The target is an MmcQ/YjbR family DNA-binding protein from a Clostridiales bacterium: MNPQEILDYCLTKPGAYLECPFGPEPICARVEGRIFAQVYPSRGWVTLKCEPVQGIIWREQYPQAVRHGYHCPLVQQPYNNTIHLDGMVENGLLLEMIRHSYNRALASLNRTARARVEKGDTAE

The starting binder is a nanobody, numbered sequentially along its chain: QVQLVETGGGLVQPGGSLRLSCTASGFTSPIYKMTWYRQAPGKQRELVAVITRALGLTNYTDSVRGRFTISRDNTKNMVYLQMNSLKPEDTAVYYCNVNQTRSWGQGTQVTVSS

Here is the predicted structure of the unmutated complex.
């Protein structure tokens, strides 16, 4: 998948929207303010949230394509991977990684915010 | 500013069909995502369907999957909802939204009753 296809898939998620809070890239996909994907179109990268054990497993399975989160502070590194979109990670697994990241962002929301996402209410 | 105008609602018998339209205007950026929501009386607004700009990827809430089809016309900044096999539970005011904005239109009423 290329960066534009990643952004499109992210946008199918309930409550998802795009912002560029750090400059022209990364392009961030957010839900209720939580970032769940950071897409670097010029580099062909995407940074996604992960459960720490699952994150380790993916880095071990794809040691060249799946790396520690780009510009990720040390305290956050267990929870983030940067995936290089070089074709080594197949599309089905990449969609699973995106779903995983989105679900972790949802789980970090309080009950009221999560209900807004599920019900389609506007944030804020 | 952003304006959303929904049309195409009406009264229809169970099993019938309707096609909703939404015109979006007043945007300063591309419309990356268009969404249909609905709100039944006394209930909260709920997601119905979404379509994306680049690949036209779609997603639907489970209760409408296979019966409703979302589509868009990027040249006219319009989004459509084709509703087939309508059920009384589909009765609601239908709203469109773009890019998850806080702006809403008046909506269009859909009533499914025998």
């Amino acid at each position: 998948m290329n960066p534009q296809e990643i952004l499109d898939y992210c946008l199918t998620k309930p409550g998802a929207y795009l912002e560029c809070p750090f400059g022209p890239e990364p392009i961030c996909a957010r839900v209720e303010g939580r970032i769940f994907a950071q897409v670097y179109p010029s580099r062909g990268w995407v940074t996604l949230k992960c459960e720490p054990v699952q994150g380790i497993i993916w880095r071990e399975q794809y040691p060249q394509a799946v790396r520690h989160g780009y510009h990720c502070p040390l305290v956050q590194q267990p929870y983030n991977n940067t995936i290089h979109l070089d074709g080594m990670v197949e599309n089905g697994l990449l969609l699973e990684m995106i779903r995983h990241s989105y679900n972790r962002a949802l789980a970090s929301l309080n009950r009221t915010a999560r209900a807004r996402v599920e019900k389609g209410d506007t944030a804020e | 500013q952003v304006q959303l105008v929904e049309t195409g609602g009406g009264l229809v018998q169970p099993g019938g069909s309707l096609r909703l339209s939404c015109t979006a205007s007043g945007f300063t950026s591309p419309i990356y995502k268009m969404t249909w929501y609905r709100q039944a009386p006394g209930k909260q607004r709920e997601l119905v369907a979404v379509i994306t700009r680049a690949l036209g990827l779609t997603n639907y809430t489970d209760s409408v999957r296979g019966r409703f089809t979302i589509s868009r016309d990027n040249t006219k900044n319009m989004v459509y909802l084709q509703m087939n096999s309508l059920k009384p539970e589909d009765t609601a005011v239908y709203y469109c939204n773009v890019n998850q904005t806080r702006s809403w239109g008046q909506g269009t009423q859909v009533t499914v009753s025998s």

The site includes a target helix spanning Q4 to T12, the loop and strand from K13 to L18, and the tail from E118 to E124. The binder's CDR2 lies along the helix, CDR1 reaches the loop and strand, and CDR3 and the framework contact both that stretch and the tail. All structures and binding outcomes here are computed, not measured, and may be mistaken.

## Mutant 1

Give a verdict on L55R: tighter, looser, or the same binding?

Result: Looser, by prediction. In CDR2, L55 rests against target E5 and D8, and its backbone hydrogen-bonds to D8. Arginine might seem suited to these acidic neighbours, but the mutant has no reliable pose to show what it does. The starting design remains the current lead.

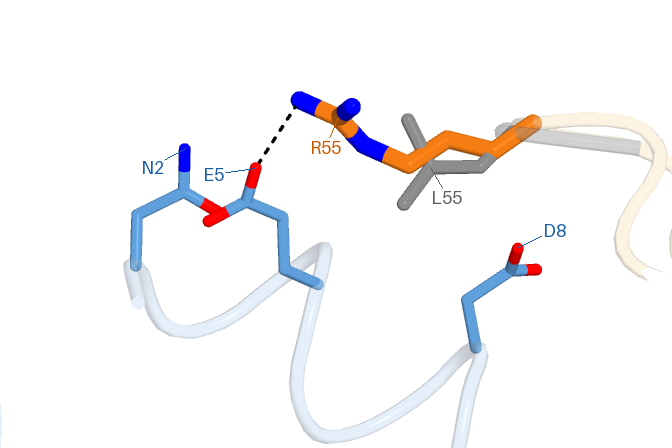
L55R, with the old side chain in gray, the new one in orange, and target N2, E5 and D8 in blue. Throughout, dashed lines are the polar contacts of just the one model drawn; the text goes by what most predictions agree on, which may be fewer bonds.

## Mutant 2

What verdict describes the predicted binding consequence of Y32W?

Result: Improvement. In CDR1, tyrosine touches target L18, whereas tryptophan lies against target L11 and Y17. Elsewhere, binder Y37 and R45 gain contacts with target K119, while binder E46 and A54 lose backbone hydrogen bonds. These scattered changes offer no single explanation. Y32W enters the current lead.

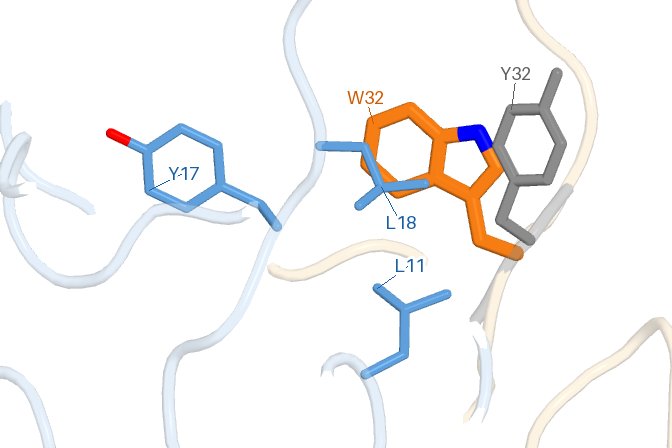
Y32W beside target L11, Y17 and L18.

## Mutant 3

Is the A54L mutant expected to bind the target worse?

Result: No, better. This CDR2 alanine reaches only target Q4. Leucine keeps that contact and adds packing and a backbone hydrogen bond with target D8. Its larger nonpolar side chain probably seats the loop more snugly on the helix. A54L is carried forward.

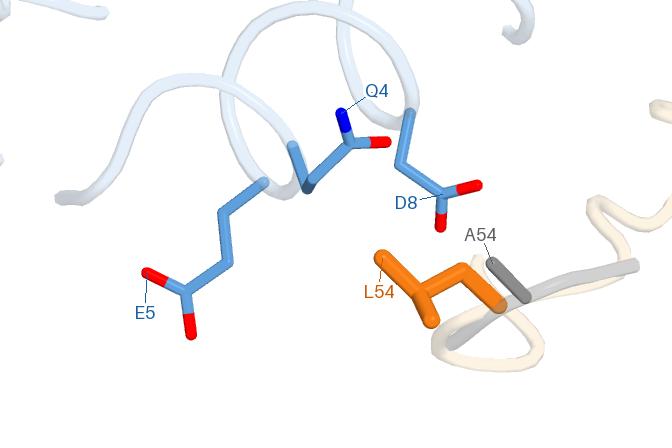
A54L beside target Q4, E5 and D8.

## Mutant 4

Is binding tighter, looser, or the same with L54Y+R102L?

Result: Much looser, as modelled. Tyrosine preserves the contacts of L54. In CDR3, however, R102 has a salt bridge to target E124 and a hydrogen bond to the target A123 backbone, while leucine only grazes A123. Binder R45 also loses its salt bridge to target D121. Lost charge pairing is a plausible cause, though neither substitution is isolated.

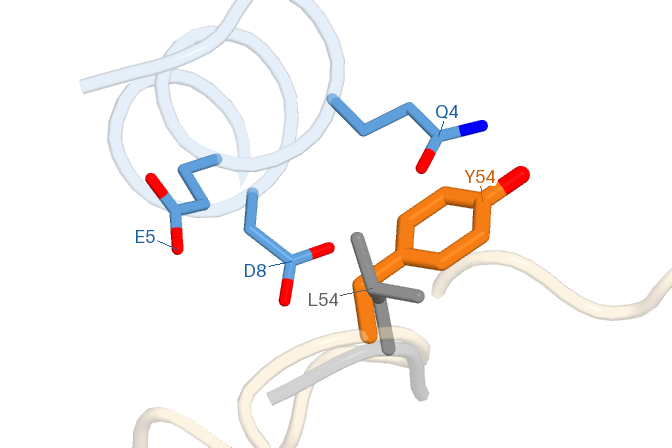
L54Y beside target Q4, E5 and D8.

## Mutant 5

What is the computed effect of L54S on binding?

Result: Decline. Serine still meets target Q4 but gives up the packing and backbone hydrogen bond with target D8. Binder R102 also loses its bond to target A123. Like alanine, serine may be too small to cover this patch of helix.

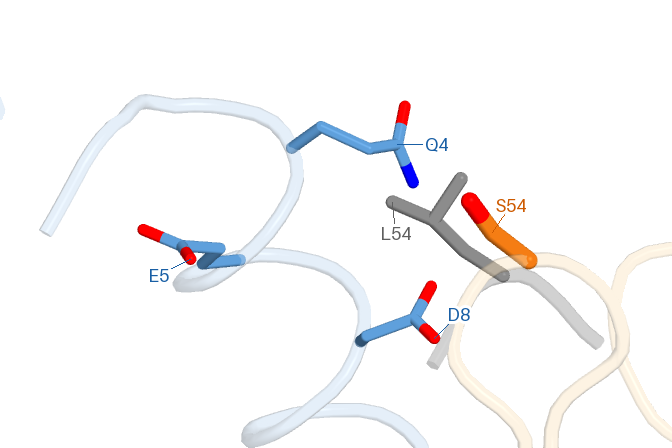
L54S near target Q4, E5 and D8.

## Mutant 6

Is W32P+L55G predicted to bind worse?

Result: Yes, far worse. In the current lead, W32 contacts target L11 and L18, and L55 contacts target E5 and D8. The mutant cannot be placed with confidence. Proline may distort CDR1, and glycine may loosen CDR2, but their shares of the loss are unknown.

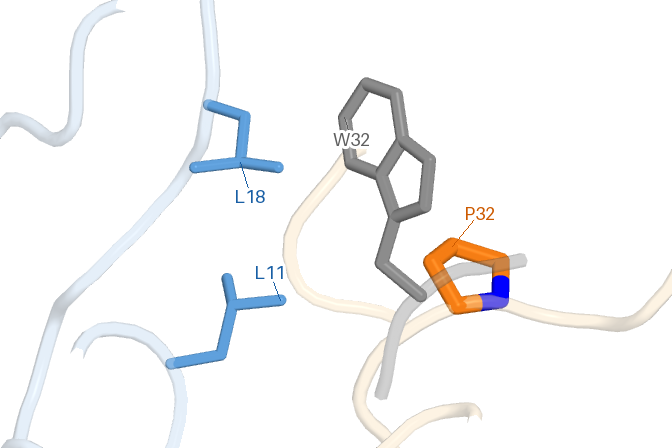
W32P laid onto the earlier design's pose, near target L11 and L18.

## Mutant 7

What is the verdict on N99S+R102H: tighter, looser, or the same?

Result: Far looser, by prediction. In CDR3, serine loses N99's faint contact with target Y17. Histidine packs against and hydrogen-bonds to target T122 and E124, but lacks arginine's salt bridge. Binder L54 and Q100 also lose some packing. Histidine is mostly neutral, so this again suggests that charge matters at 102, although N99S could contribute.

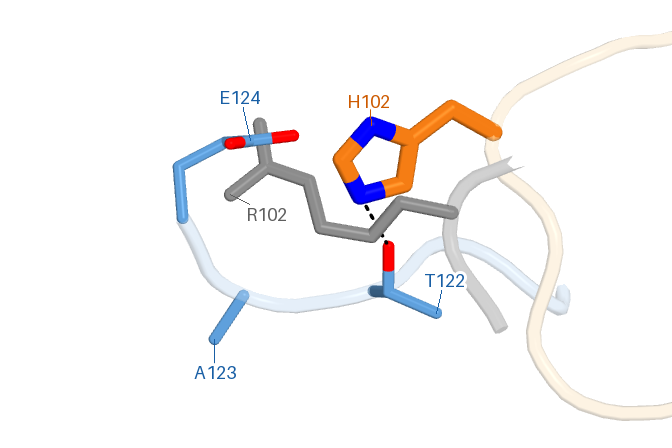
R102H beside target T122, A123 and E124.

## Mutant 8

Which word sums up the modelled effect of V50R+L57M on binding?

Result: Decline, and a large one. In CDR2, V50 sits on target T12, and L57 covers target D8, Y9 and T12. No dependable pose emerges for the mutant. A long, charged arginine may fit poorly where valine sits, but methionine cannot be ruled out.

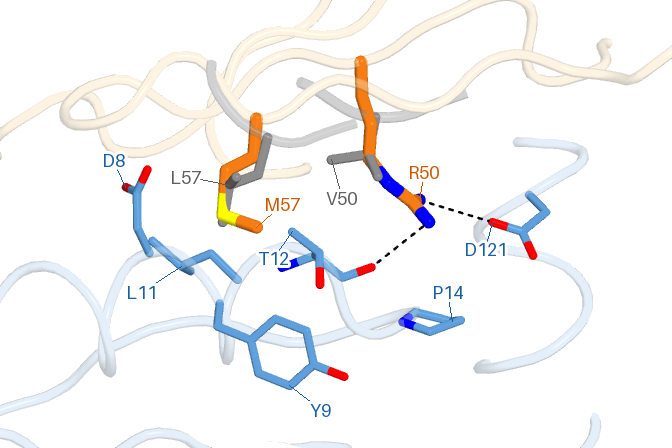
V50R+L57M among target D8, Y9, L11, T12, P14 and D121.

## Mutant 9

Is the L57P mutant going to bind the target worse?

Result: Yes, the prediction is far worse. Leucine lies across target D8, Y9 and T12, whereas the proline mutant finds no convincing placement. Proline has less reach and restricts the backbone, so it may cost both packing and the shape of CDR2.

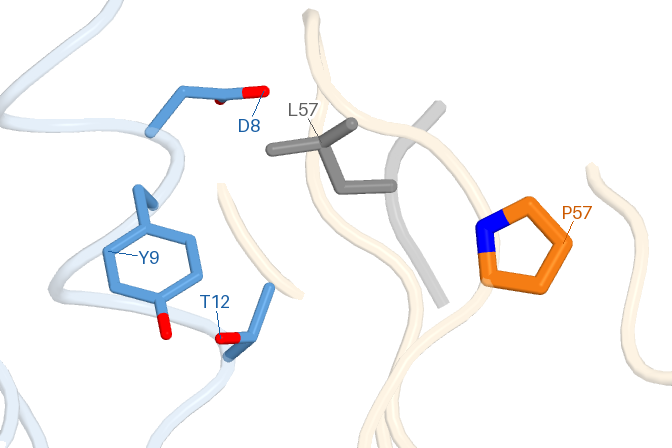
L57P laid onto the earlier design's pose, near target D8, Y9 and T12.

## Mutant 10

What binding change is expected from W32N+K33D?

Result: Decline, a steep one. In the current lead, both CDR1 residues touch target L11, and K33 hydrogen-bonds to the backbone of target L11 and A16. The mutant's pose is uncertain. Aspartate cannot donate hydrogen bonds to backbone carbonyls as lysine can, which may explain the loss, though W32N accompanies it.

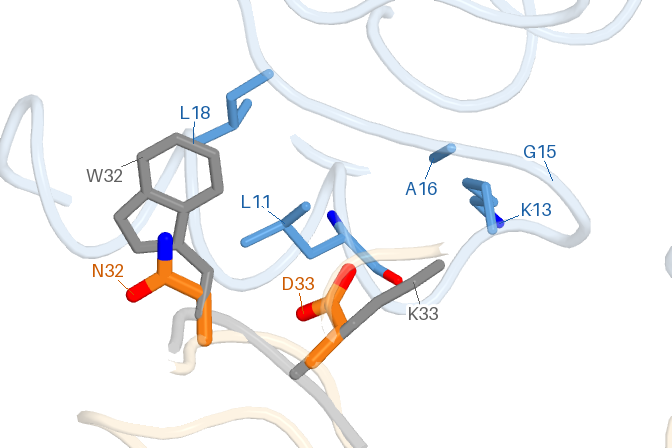
W32N+K33D laid onto the earlier design's pose, near target L11, K13, G15, A16 and L18.

## Mutant 11

Give a verdict on W32K+T101S: tighter, looser, or the same binding?

Result: Tighter, as computed. Lysine only brushes target L11 and L18, where tryptophan packs, and CDR3 position 101 has no stable target contact before or after. Binder L57 also loses contact with target D8. The contacts do not explain the gain, but an aromatic ring at 32 appears dispensable. Both substitutions join the current lead.

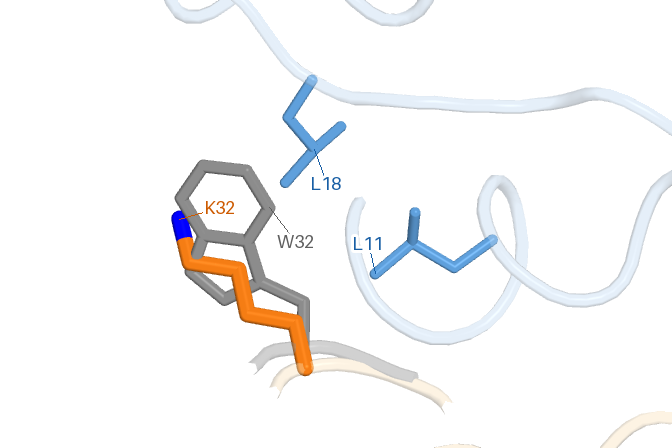
W32K beside target L11 and L18.

## Mutant 12

Is K32Y+R53I expected to bind worse?

Result: Yes, worse. Tyrosine packs against target L11, Y17 and L18 and hydrogen-bonds to the L18 backbone, while CDR2 position 53 skims target D8 either way. Binder L57 regains contact with that aspartate, but L54 loses its packing and hydrogen bond there. That loss may outweigh the gains, and either substitution could be responsible.

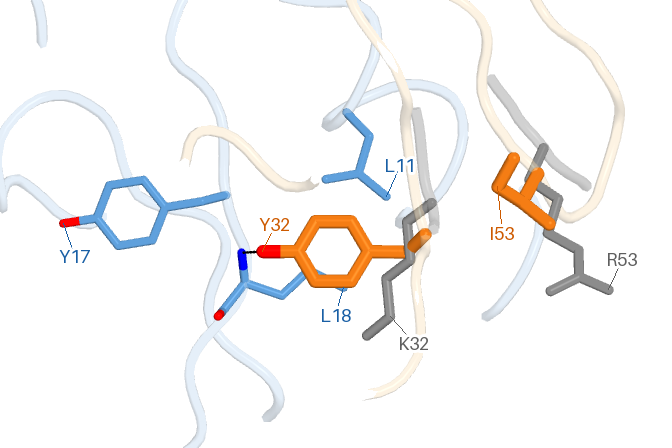
K32Y+R53I with target L11, Y17 and L18.

## Mutant 13

Does L54I leave binding tighter, looser, or the same?

Result: Looser, in the model. Isoleucine keeps the packing and backbone hydrogen bond with target D8 but no longer meets target Q4. It matches leucine in size, so its branching next to the backbone is the likely drawback.

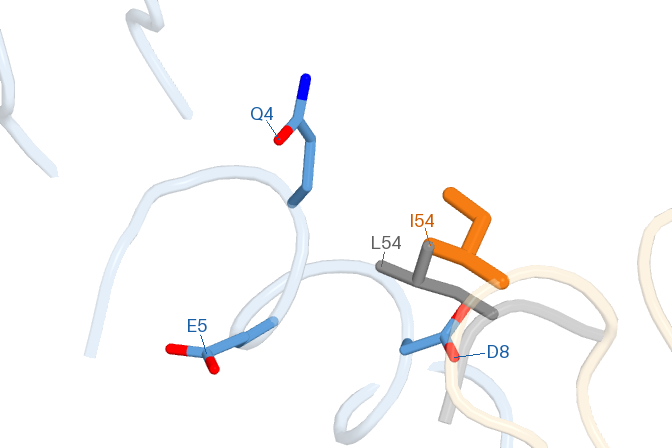
L54I beside target Q4, E5 and D8.

## Mutant 14

What verdict describes the predicted binding consequence of L54Q+L55P?

Result: Decline, by a wide margin. Together the leucines cover target Q4, E5 and D8, and their backbones bond to D8. The mutant has no trustworthy pose. Proline lacks the backbone NH that an aspartate could bind, and glutamine is polar, so either may unsettle the loop.

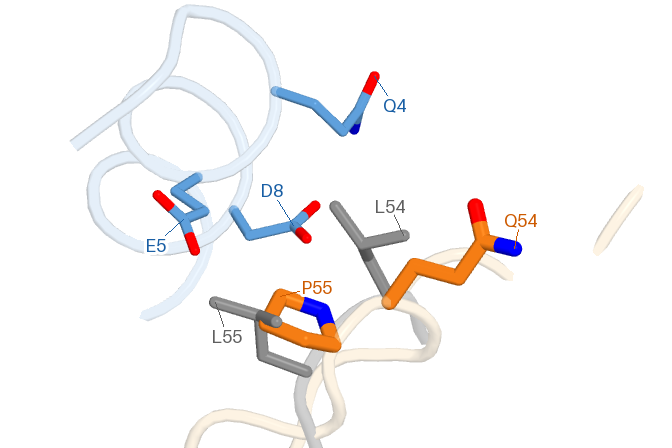
L54Q+L55P near target Q4, E5 and D8.

## Mutant 15

Is the K33G mutant predicted to bind worse?

Result: Yes, far worse. Glycine removes the side chain that lies against target L11 and bonds to the target backbone at L11 and A16, and the mutant cannot be placed reliably. As the only substitution, it points to K33 as an anchor.

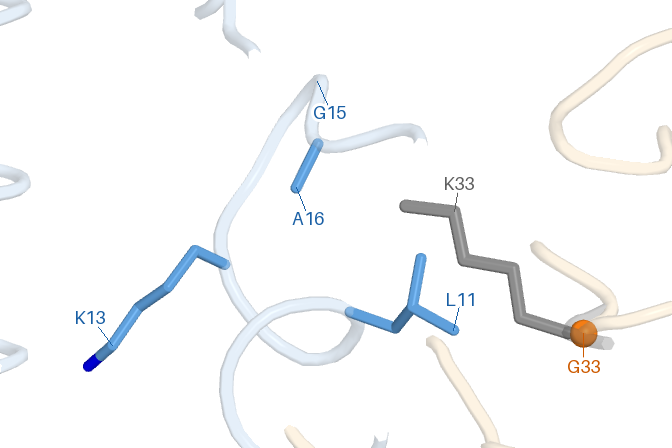
K33G laid onto the earlier design's pose, near target L11, K13, G15 and A16.

## Mutant 16

What is the verdict on L54F+N99G: tighter, looser, or the same?

Result: Much looser, by prediction. Phenylalanine retains leucine's contacts, and binder L57 regains target D8. In CDR3, glycine loses N99's light touch on target Y17, and Q100 leaves target G15. Glycine may make that loop too flexible, but this pair alone cannot establish the cause.

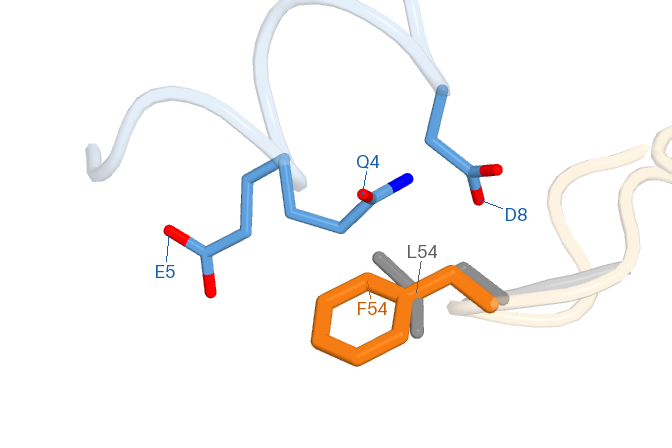
L54F beside target Q4, E5 and D8.

## Mutant 17

What is the computed effect of L54R on binding?

Result: Decline. Arginine touches target Q4 but loses the packing and backbone hydrogen bond with target D8, although binder L57 picks up contact there. Despite the acidic surroundings, nonpolar fit seems to count for more at 54 than opposite charge.

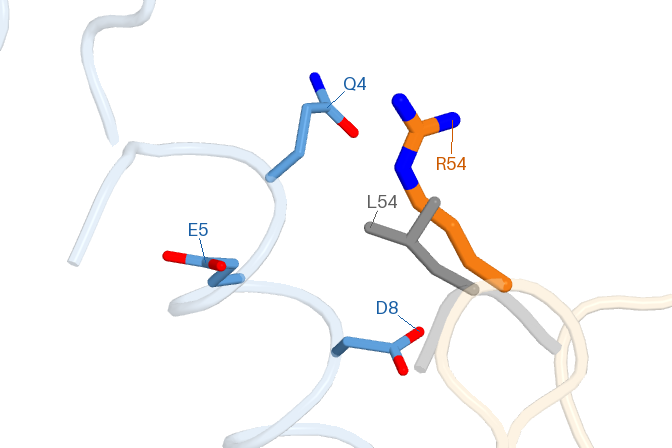
L54R near target Q4, E5 and D8.

## Mutant 18

Is the V50I+R53S mutant going to bind the target worse?

Result: No, it is predicted to bind better. Isoleucine rests on target T12 as valine does, and serine, like arginine, only skims target D8. Binder K33 gains a hydrogen bond to the target K13 backbone. Fuller packing at 50 or less bulk at 53 may help the binder settle, but the effects cannot be separated. Both substitutions enter the current lead.

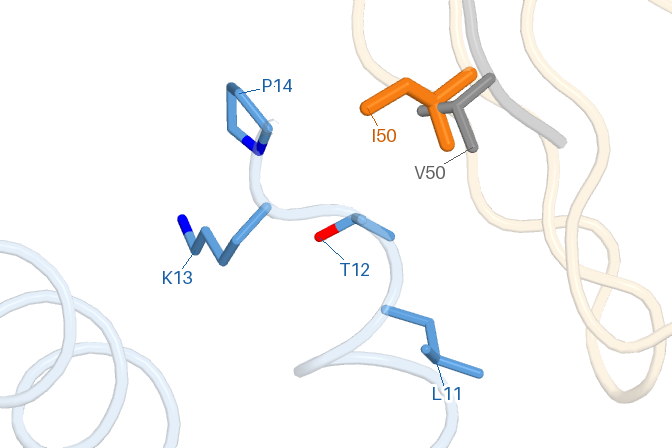
V50I beside target L11, T12, K13 and P14.

## Mutant 19

Give a verdict on L54F alone: tighter, looser, or the same binding?

Result: About the same, as modelled. Phenylalanine keeps leucine's contacts and adds target E5, while binder L57 regains target D8, with no clear benefit. This tolerance suggests that N99G drives the decline in mutant 16, though the backgrounds differ. The current lead keeps L54.

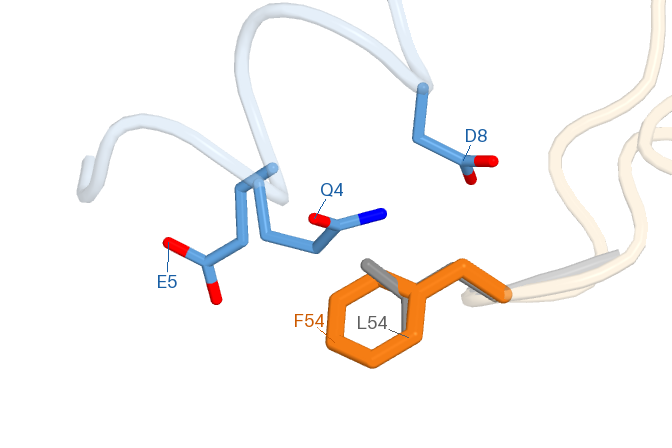
L54F with target Q4, E5 and D8.

## What the predictions favor

The best design carries Y32K+V50I+R53S+A54L+T101S. Its interface is modelled with confidence, and it is predicted to bind far better than the starting design.

Its sequence is: QVQLVETGGGLVQPGGSLRLSCTASGFTSPIKKMTWYRQAPGKQRELVAIITSLLGLTNYTDSVRGRFTISRDNTKNMVYLQMNSLKPEDTAVYYCNVNQSRSWGQGTQVTVSS

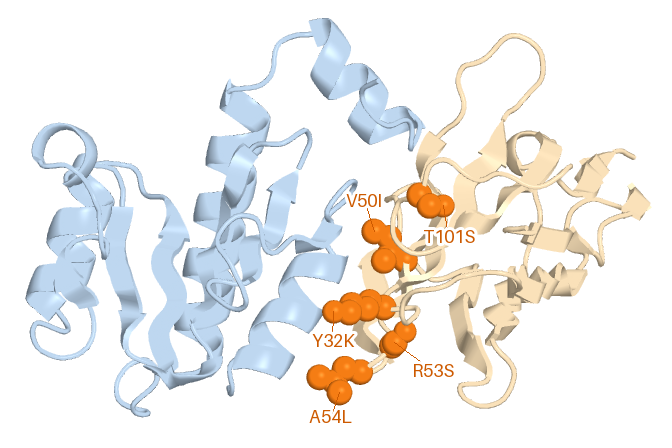
The final complex, with the target in pale blue, the binder in pale orange, and side chains that differ from the start as orange spheres.

Along the target helix, the predictions favor a largely nonpolar CDR2. Binder position 54 does best with leucine or phenylalanine, which reach both target Q4 and D8. Leucines at 55 and 57 and an aliphatic residue at 50 extend that surface to target T12, while binder T52 and the backbone at 54 and 55 hydrogen-bond to target D8.

Beyond the helix, they favor lysine at binder position 33 to bond with the target backbone at L11, K13 and A16. Arginine at 102, paired with target E124, and asparagine at 99 also look worth keeping, though that evidence comes from double substitutions. Framework residues Y37, Q44, R45, L47 and W104 contact the target's tail, but their alternatives are untested. Binder position 32 needs little direct contact.

The predictions argue against removing K33, putting proline in the contacting loops, and using small residues or isoleucine at 54. They also disfavor arginine at 54 or 55, however inviting the acidic helix looks.